# Mutating a minibinder against a bacterial DUF433 domain-containing protein

Target sequence: MPAVQTGYEHISLDDRKVPIIAGTTMKVVELVQEKIAYGWSAEELHFQHPSLTLGQIYSALAYYADHHDEFDGKIEKVMESVDAMRRSAGPSPLLQRLKAKGLL

Starting binder: NPPPPGASLRERLRSAFDYAREAILEVLENGSPPYQAFIKKHPEAVRPVLNRMLKDGEISRAEFDRIKAVMR

Here is the predicted structure of the unmutated complex.
């Protein structure tokens, strides 16, 4: 079964029960991460994602608001995994070259 | 550098986005297997960055498609 209805217009669950904007490949968490990282409003998100409608964006934000603790906890666990991978990976050769040239 | 312990979710997320950009560039230049592994494991952190890099002209459509193929 592909998508499962959530009771939010424009928001469905994919086959792994991940909230997505229906009819797109965009996961709600992807939009939420940009909102958190940059403090963007729905209108700023729309400017950044002109292929999405405001209805889709507001539905995603409403879904996030109603599941806020679950989303933030999930994002935090992902960040812990990212940080663990960063610690084990060592310095980036590309980043080191850019730092050495003063371009960062 | 990863953010310090106790950093806010916003700070950690911005740092992760910076790392995702680094990983994308490393894969495009060198094919680097550890960065390919990161891209495969954390597509939700990578995809917003990848989309922005294309929109801003930092990478080409061909480069974008190469990273999308890694994410599959």
């Amino acid at each position: 079964m592909p998508a499962v209805q959530t009771g939010y217009e424009h928001i469905s669950l994919d086959d792994r029960k991940v909230p997505i904007i229906a009819g797109t490949t965009m996961k709600v968490v992807e939009l939420v991460q940009e909102k958190i990282a940059y403090g963007w409003s729905a209108e700023e998100l729309h400017f950044q994602h002109p292929s999405l409608t405001l209805g889709q964006i507001y539905s995603a934000l409403a879904y996030y608001a109603d599941h806020h603790d679950e989303f933030d906890g999930k994002i935090e666990k992902v960040m812990e995994s990212v940080d663990a991978m960063r610690r084990s990976a060592g310095p980036s050769p590309l980043l080191q070259r850019l730092k050495a040239k003063g371009l960062l | 550098n990863p953010p310090p312990p106790g950093a806010s979710l916003r700070e950690r997320l911005r740092s992760a986005f910076d790392y995702a950009r680094e990983a994308i560039l490393e894969v495009l230049e060198n094919g680097s297997p550890p960065y390919q592994a990161f891209i495969k494991k954390h597509p939700e952190a990578v995809r917003p960055v990848l989309n922005r890099m294309l929109k801003d002209g930092e990478i080409s459509r061909a480069e974008f498609d190469r990273i999308k193929a890694v994410m599959r």

All structures and effects on binding described here come from computation, not from experiment.

## Round 1: L9P and E44P

Mutations L9P and E44P leave predicted affinity about the same. Binder L9 rests against target I36, I75 and E76, whereas proline only grazes M79. Binder position 44 keeps its backbone hydrogen bond to target Q33. The contacts do not explain why the lost packing is tolerated. The starting design remains the running best.

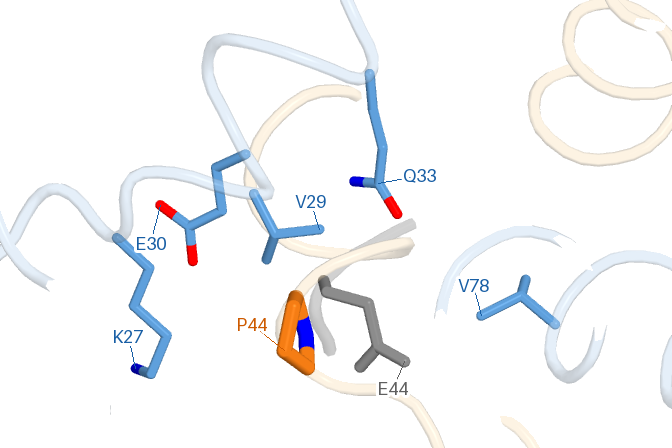
E44P beside target K27, V29, E30 and Q33, with the old side chain gray, the new one orange and target residues blue. Throughout, dashed lines are the polar contacts of just the one model drawn; only those that persist from model to model count as bonds in the text.

## Round 2: R12Y and H42V

With R12Y and H42V, the design is predicted to bind worse. Tyrosine keeps the arginine's contact with target M79 but cannot replace its salt bridge to E76. Valine still touches target S81, but loses the histidine's hydrogen bond to it and the packing against V78 and V82. Either loss could be responsible, and both mutations are dropped.

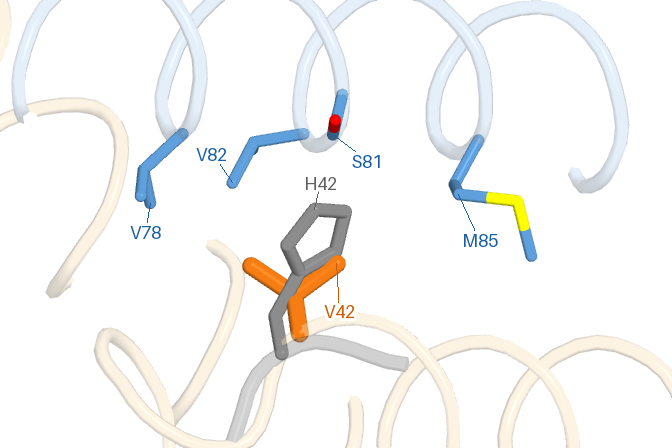
H42V with target V78, S81, V82 and M85.

## Round 3: E26A and H42R

Pairing E26A with H42R makes little difference to predicted affinity. Alanine gives up the glutamate's contacts with target P93 and L94. Arginine preserves the hydrogen bond to target S81 and lies along K77 and V78, suggesting that a long side chain can stand in for the histidine. Neither mutation is kept.

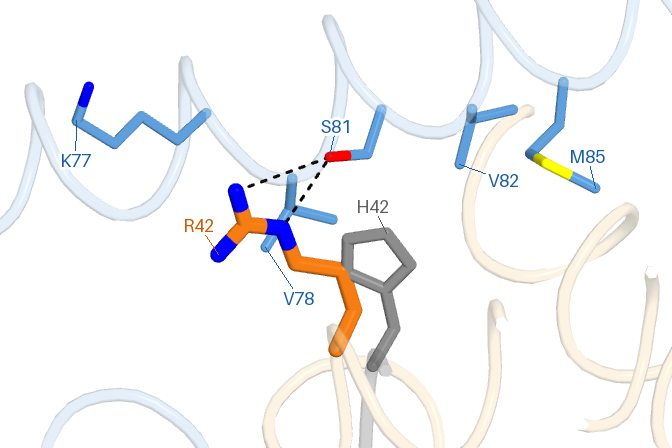
H42R near target K77, V78, S81 and V82.

## Round 4: P2I and N51R

Predicted affinity increases with P2I and N51R. In the binder's N-terminal loop, proline touches only target D83, while isoleucine also reaches R86 and R87. On binder helix 3, N51 has no lasting partner, but arginine meets target M26 and forms a salt bridge with E30. Both extend the interface, so the credit cannot be assigned to one. This design becomes the running best.

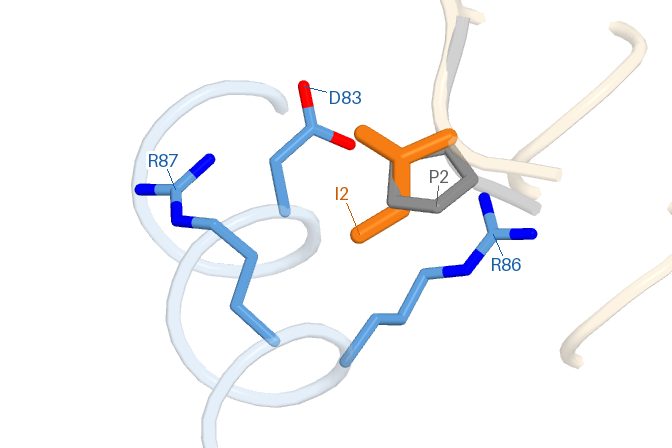
P2I with target D83, R86 and R87.

## Round 5: Y19K and R21Q

The variant carrying Y19K and R21Q is predicted to bind worse and is set aside. Binder Y19 lies against target R86. Lysine touches target V82 instead and brings a positive charge close to that arginine. Binder position 21 makes no stable contact in either form, so repulsion and lost packing at position 19 are the likelier cause.

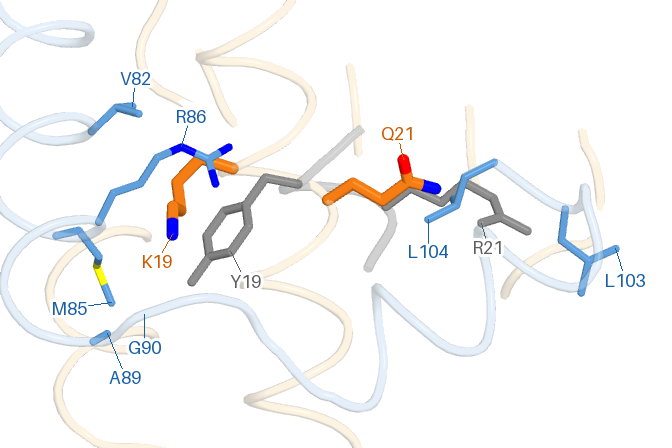
Y19K and R21Q, shown with target V82, M85, R86 and A89.

## Round 6: P48L

On its own, P48L decreases predicted affinity. Leucine sits against target E30 and E34 just as proline does, but binder E44 loses its backbone hydrogen bond to target Q33, and binder R51 leaves target M26. The bulkier residue may shift how helix 3 is seated. Proline stays.

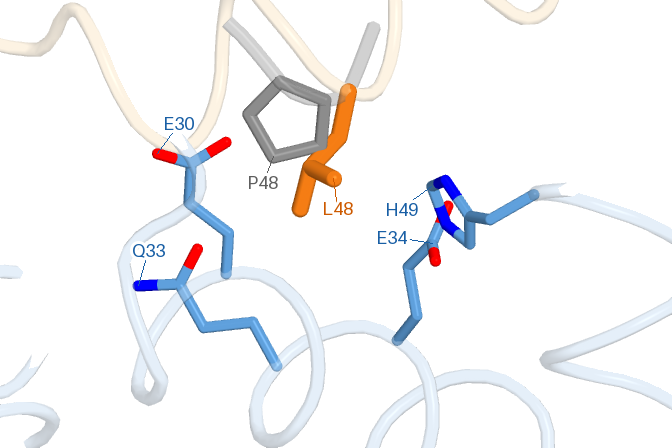
P48L among target E30, Q33, E34 and H49.

## Round 7: A45L

The A45L variant is predicted to bind better. Alanine, on binder helix 3, only brushes target Q33, while leucine reaches M79, a methionine also contacted by binder helix 1. Covering more of this hydrophobic side chain is a plausible source of the gain. A45L joins the running best.

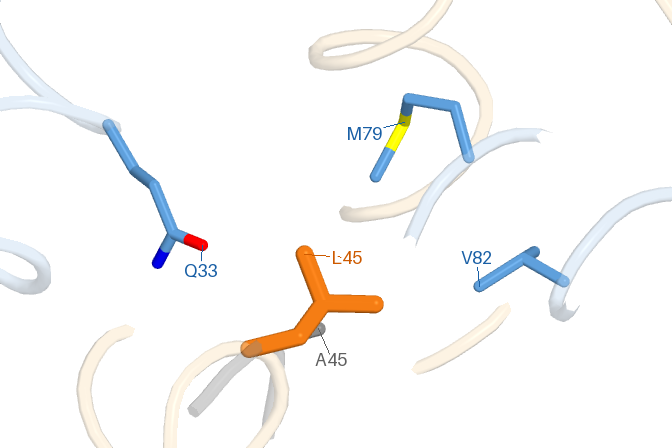
A45L with target Q33, M79 and V82.

## Round 8: R10S and E22R

Predicted affinity holds roughly steady with R10S and E22R. Serine keeps the arginine's packing and hydrogen bond at target I36, and trades packing on A37 for a hydrogen bond to its backbone. Binder E22 hardly engages the target, and arginine there approaches the like charge of target R86. Meanwhile binder R12 gains a salt bridge to target E76. These effects may cancel, and the pair is not retained.

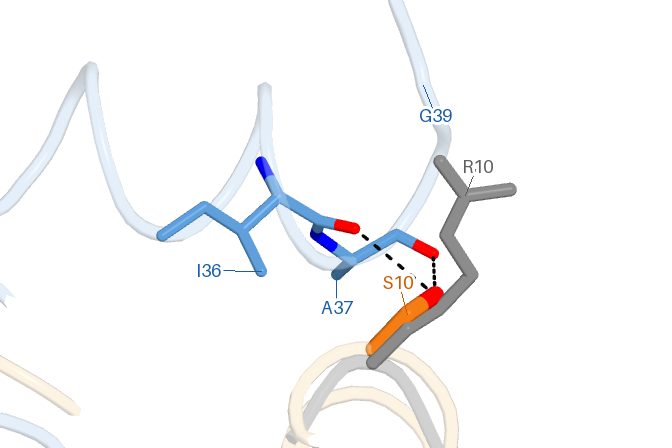
R10S beside target I36, A37 and G39.

## Round 9: P34V

P34V has no appreciable effect on predicted binding. Valine gives binder helix 2 a contact with target A89 that proline lacks, while target E76 exchanges packing with binder L9 for a salt bridge with binder R12. One small added contact apparently counts for little, and the running best stands.

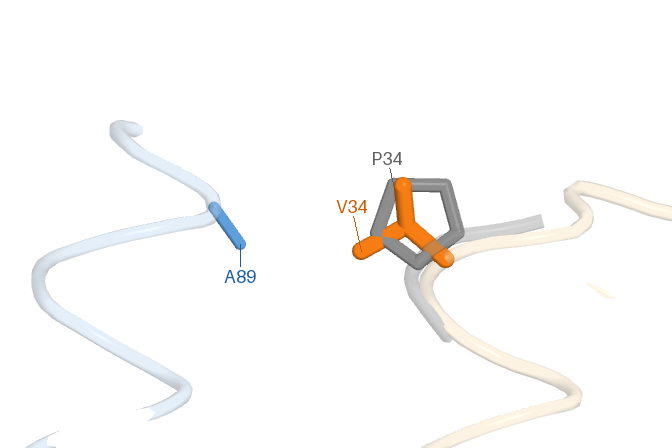
P34V next to target A89.

## Round 10: R12Q and L13P

Together, R12Q and L13P give a design predicted to bind far worse. The binder can no longer be placed reliably on the target. In the running best, binder L13 nestles among target Q33, I36, A37, I75 and M79, and binder R12 pairs with target D83. Proline probably both distorts helix 1 and vacates that patch, although the lost charge may contribute. Both mutations are discarded.

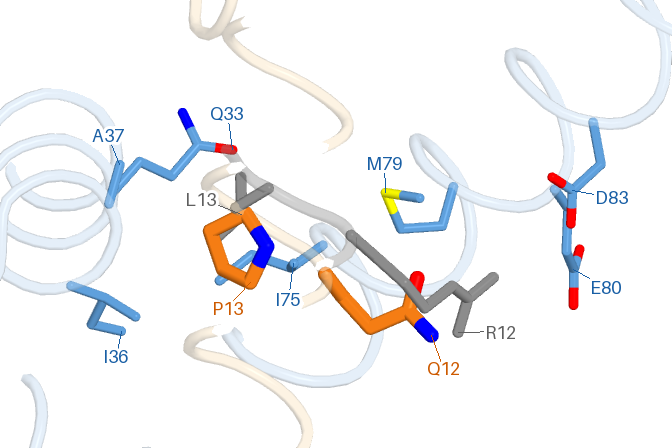
L13P and R12Q with target Q33, I36, A37, I75, M79 and D83.

## Round 11: L45A and R52S

Predicted affinity decreases with L45A and R52S. Returning to alanine removes the contact with target M79, and serine loses the arginine's hydrogen bond and packing with target Y38. Given round 7, the reversion alone could account for the decline, so the cost of R52S is uncertain. The running best keeps L45 and R52.

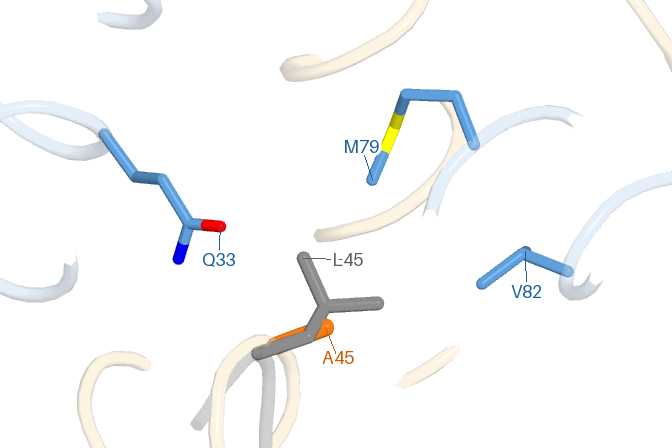
L45A near target Q33, M79 and V82.

## Round 12: F38A

The F38A variant is predicted to bind about as well as the running best. Phenylalanine, on binder helix 2, touches target V82 and M85, and alanine retains only M85. Several contacts along binder helix 1 also rearrange. The ring seems dispensable here, but the mutation is not carried forward.

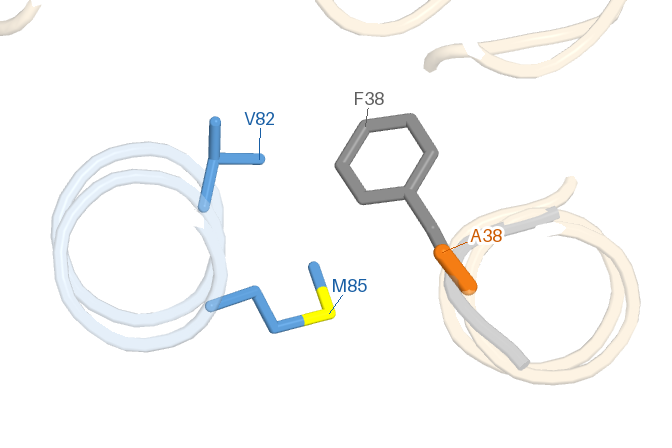
F38A with target V82 and M85.

## Round 13: L13I and H42F

Combining L13I with H42F increases predicted affinity. Isoleucine contacts the same target residues as leucine. Phenylalanine gives up the histidine's hydrogen bond to target S81 and lies across V78, S81 and V82. A nonpolar ring may suit these valines better, though a closer fit by isoleucine could also contribute. Both mutations enter the running best.

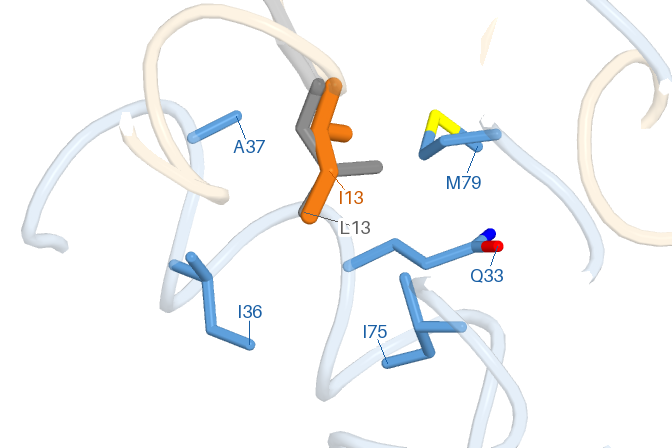
L13I among target Q33, I36, A37, I75 and M79.

## Round 14: R52Y

With R52Y, the design is predicted to bind worse. By now binder R52 only skims target W40 and Q48. Tyrosine packs against both and hydrogen bonds to target E34, yet target E30 loses its packing with binder P48 and its salt bridge with binder R51. Those losses may outweigh the ring's new contacts, and arginine is retained.

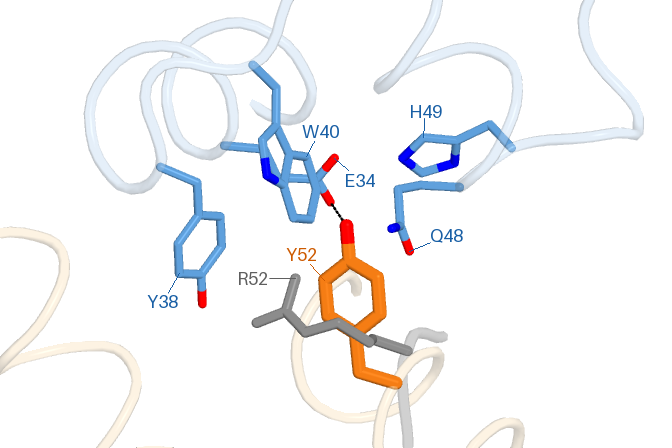
R52Y with target E34, Y38, W40 and Q48.

## Round 15: R52K

R52K leaves predicted affinity essentially unchanged. Lysine rests against target Y38 and W40, and the binder's contacts with target E30 survive. A flexible, positive side chain seems easier to accommodate here than tyrosine, but the running best keeps its arginine.

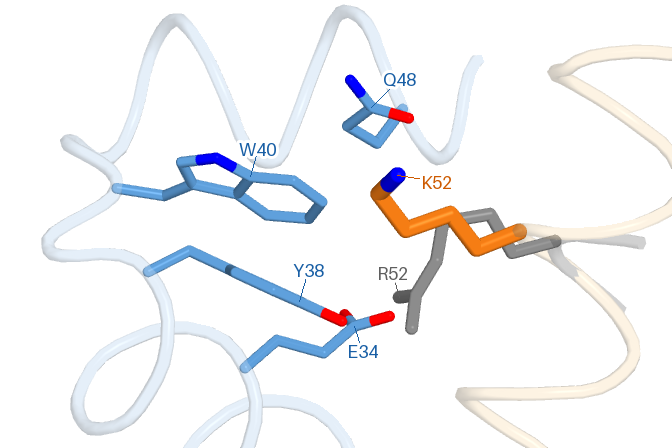
R52K beside target E34, Y38, W40 and Q48.

## Round 16: E22K

Predicted binding is much the same after E22K. Neither glutamate nor lysine holds a contact with the target, which probably explains why reversing the charge matters so little. The mutation is not adopted.

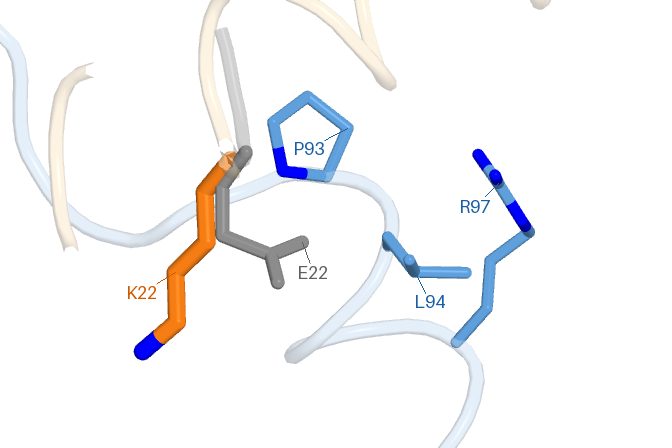
E22K shown with target P93, L94 and R97.

## Round 17: R10F and A16S

With R10F and A16S, predicted affinity decreases sharply. Phenylalanine still touches target I36 and A37, and serine still touches M79. Nearby, binder L9 loses target I36, and binder R14 loses its hydrogen bond to the backbone of target A37. A hydroxyl against methionine may be unfavorable, or the ring may displace helix 1, but these modest contact changes do not explain so large a drop. Neither mutation is kept.

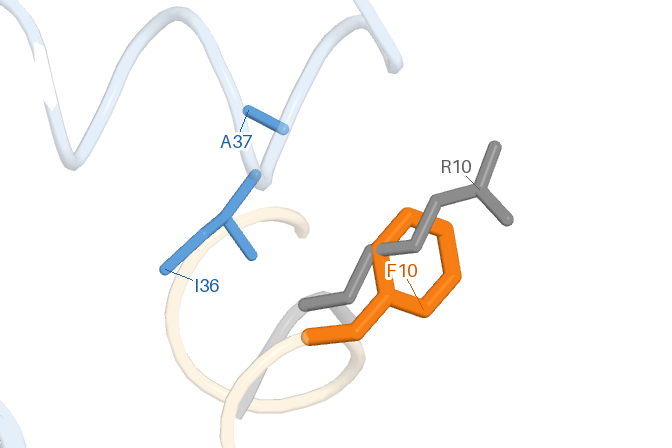
R10F with target I36 and A37.

## The final design

The best design overall comes from round 13. It carries P2I, L13I, H42F, A45L and N51R, has a confidently modelled interface, and is predicted to bind far better than the starting binder.

Final sequence: NIPPPGASLRERIRSAFDYAREAILEVLENGSPPYQAFIKKFPELVRPVLRRMLKDGEISRAEFDRIKAVMR

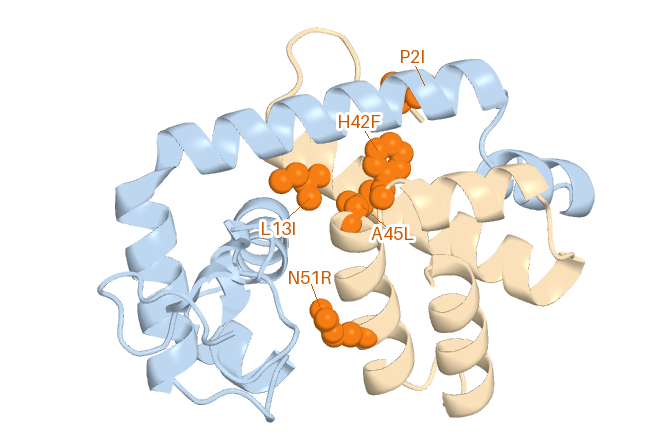
The whole final complex, with the target pale blue, the binder pale orange and side chains that differ from the start as orange spheres.

## What this target wants from a binder

The predictions favor an intact helix 1 with leucine or isoleucine at binder position 13, facing the hydrophobic patch of target I36, A37, I75 and M79. Around it, binder A16 meets target M79, binder F17 meets target A37 and Y38, and binder Y19 lies against target R86.

They also favor nonpolar side chains elsewhere on the binder: isoleucine at 2 along target D83, R86 and R87, phenylalanine at 42 over target V78 and V82, and leucine at 45. Only the leucine's benefit is seen in isolation, and its contact with target M79 does not persist in the final model. On binder helix 3, the preferred arrangement is a compact P48 with positive R47 and R51 paired to target E30, and arginine or lysine at 52. Binder positions 22, 34 and 38 tolerate the substitutions tried.

The predictions argue against leucine at binder position 48 and tyrosine at 52, both of which disturb neighboring contacts. With less certainty, because the mutations come in pairs, they also disfavor proline at 13, lysine at 19 beside target R86, R12Y with H42V, and R10F with A16S.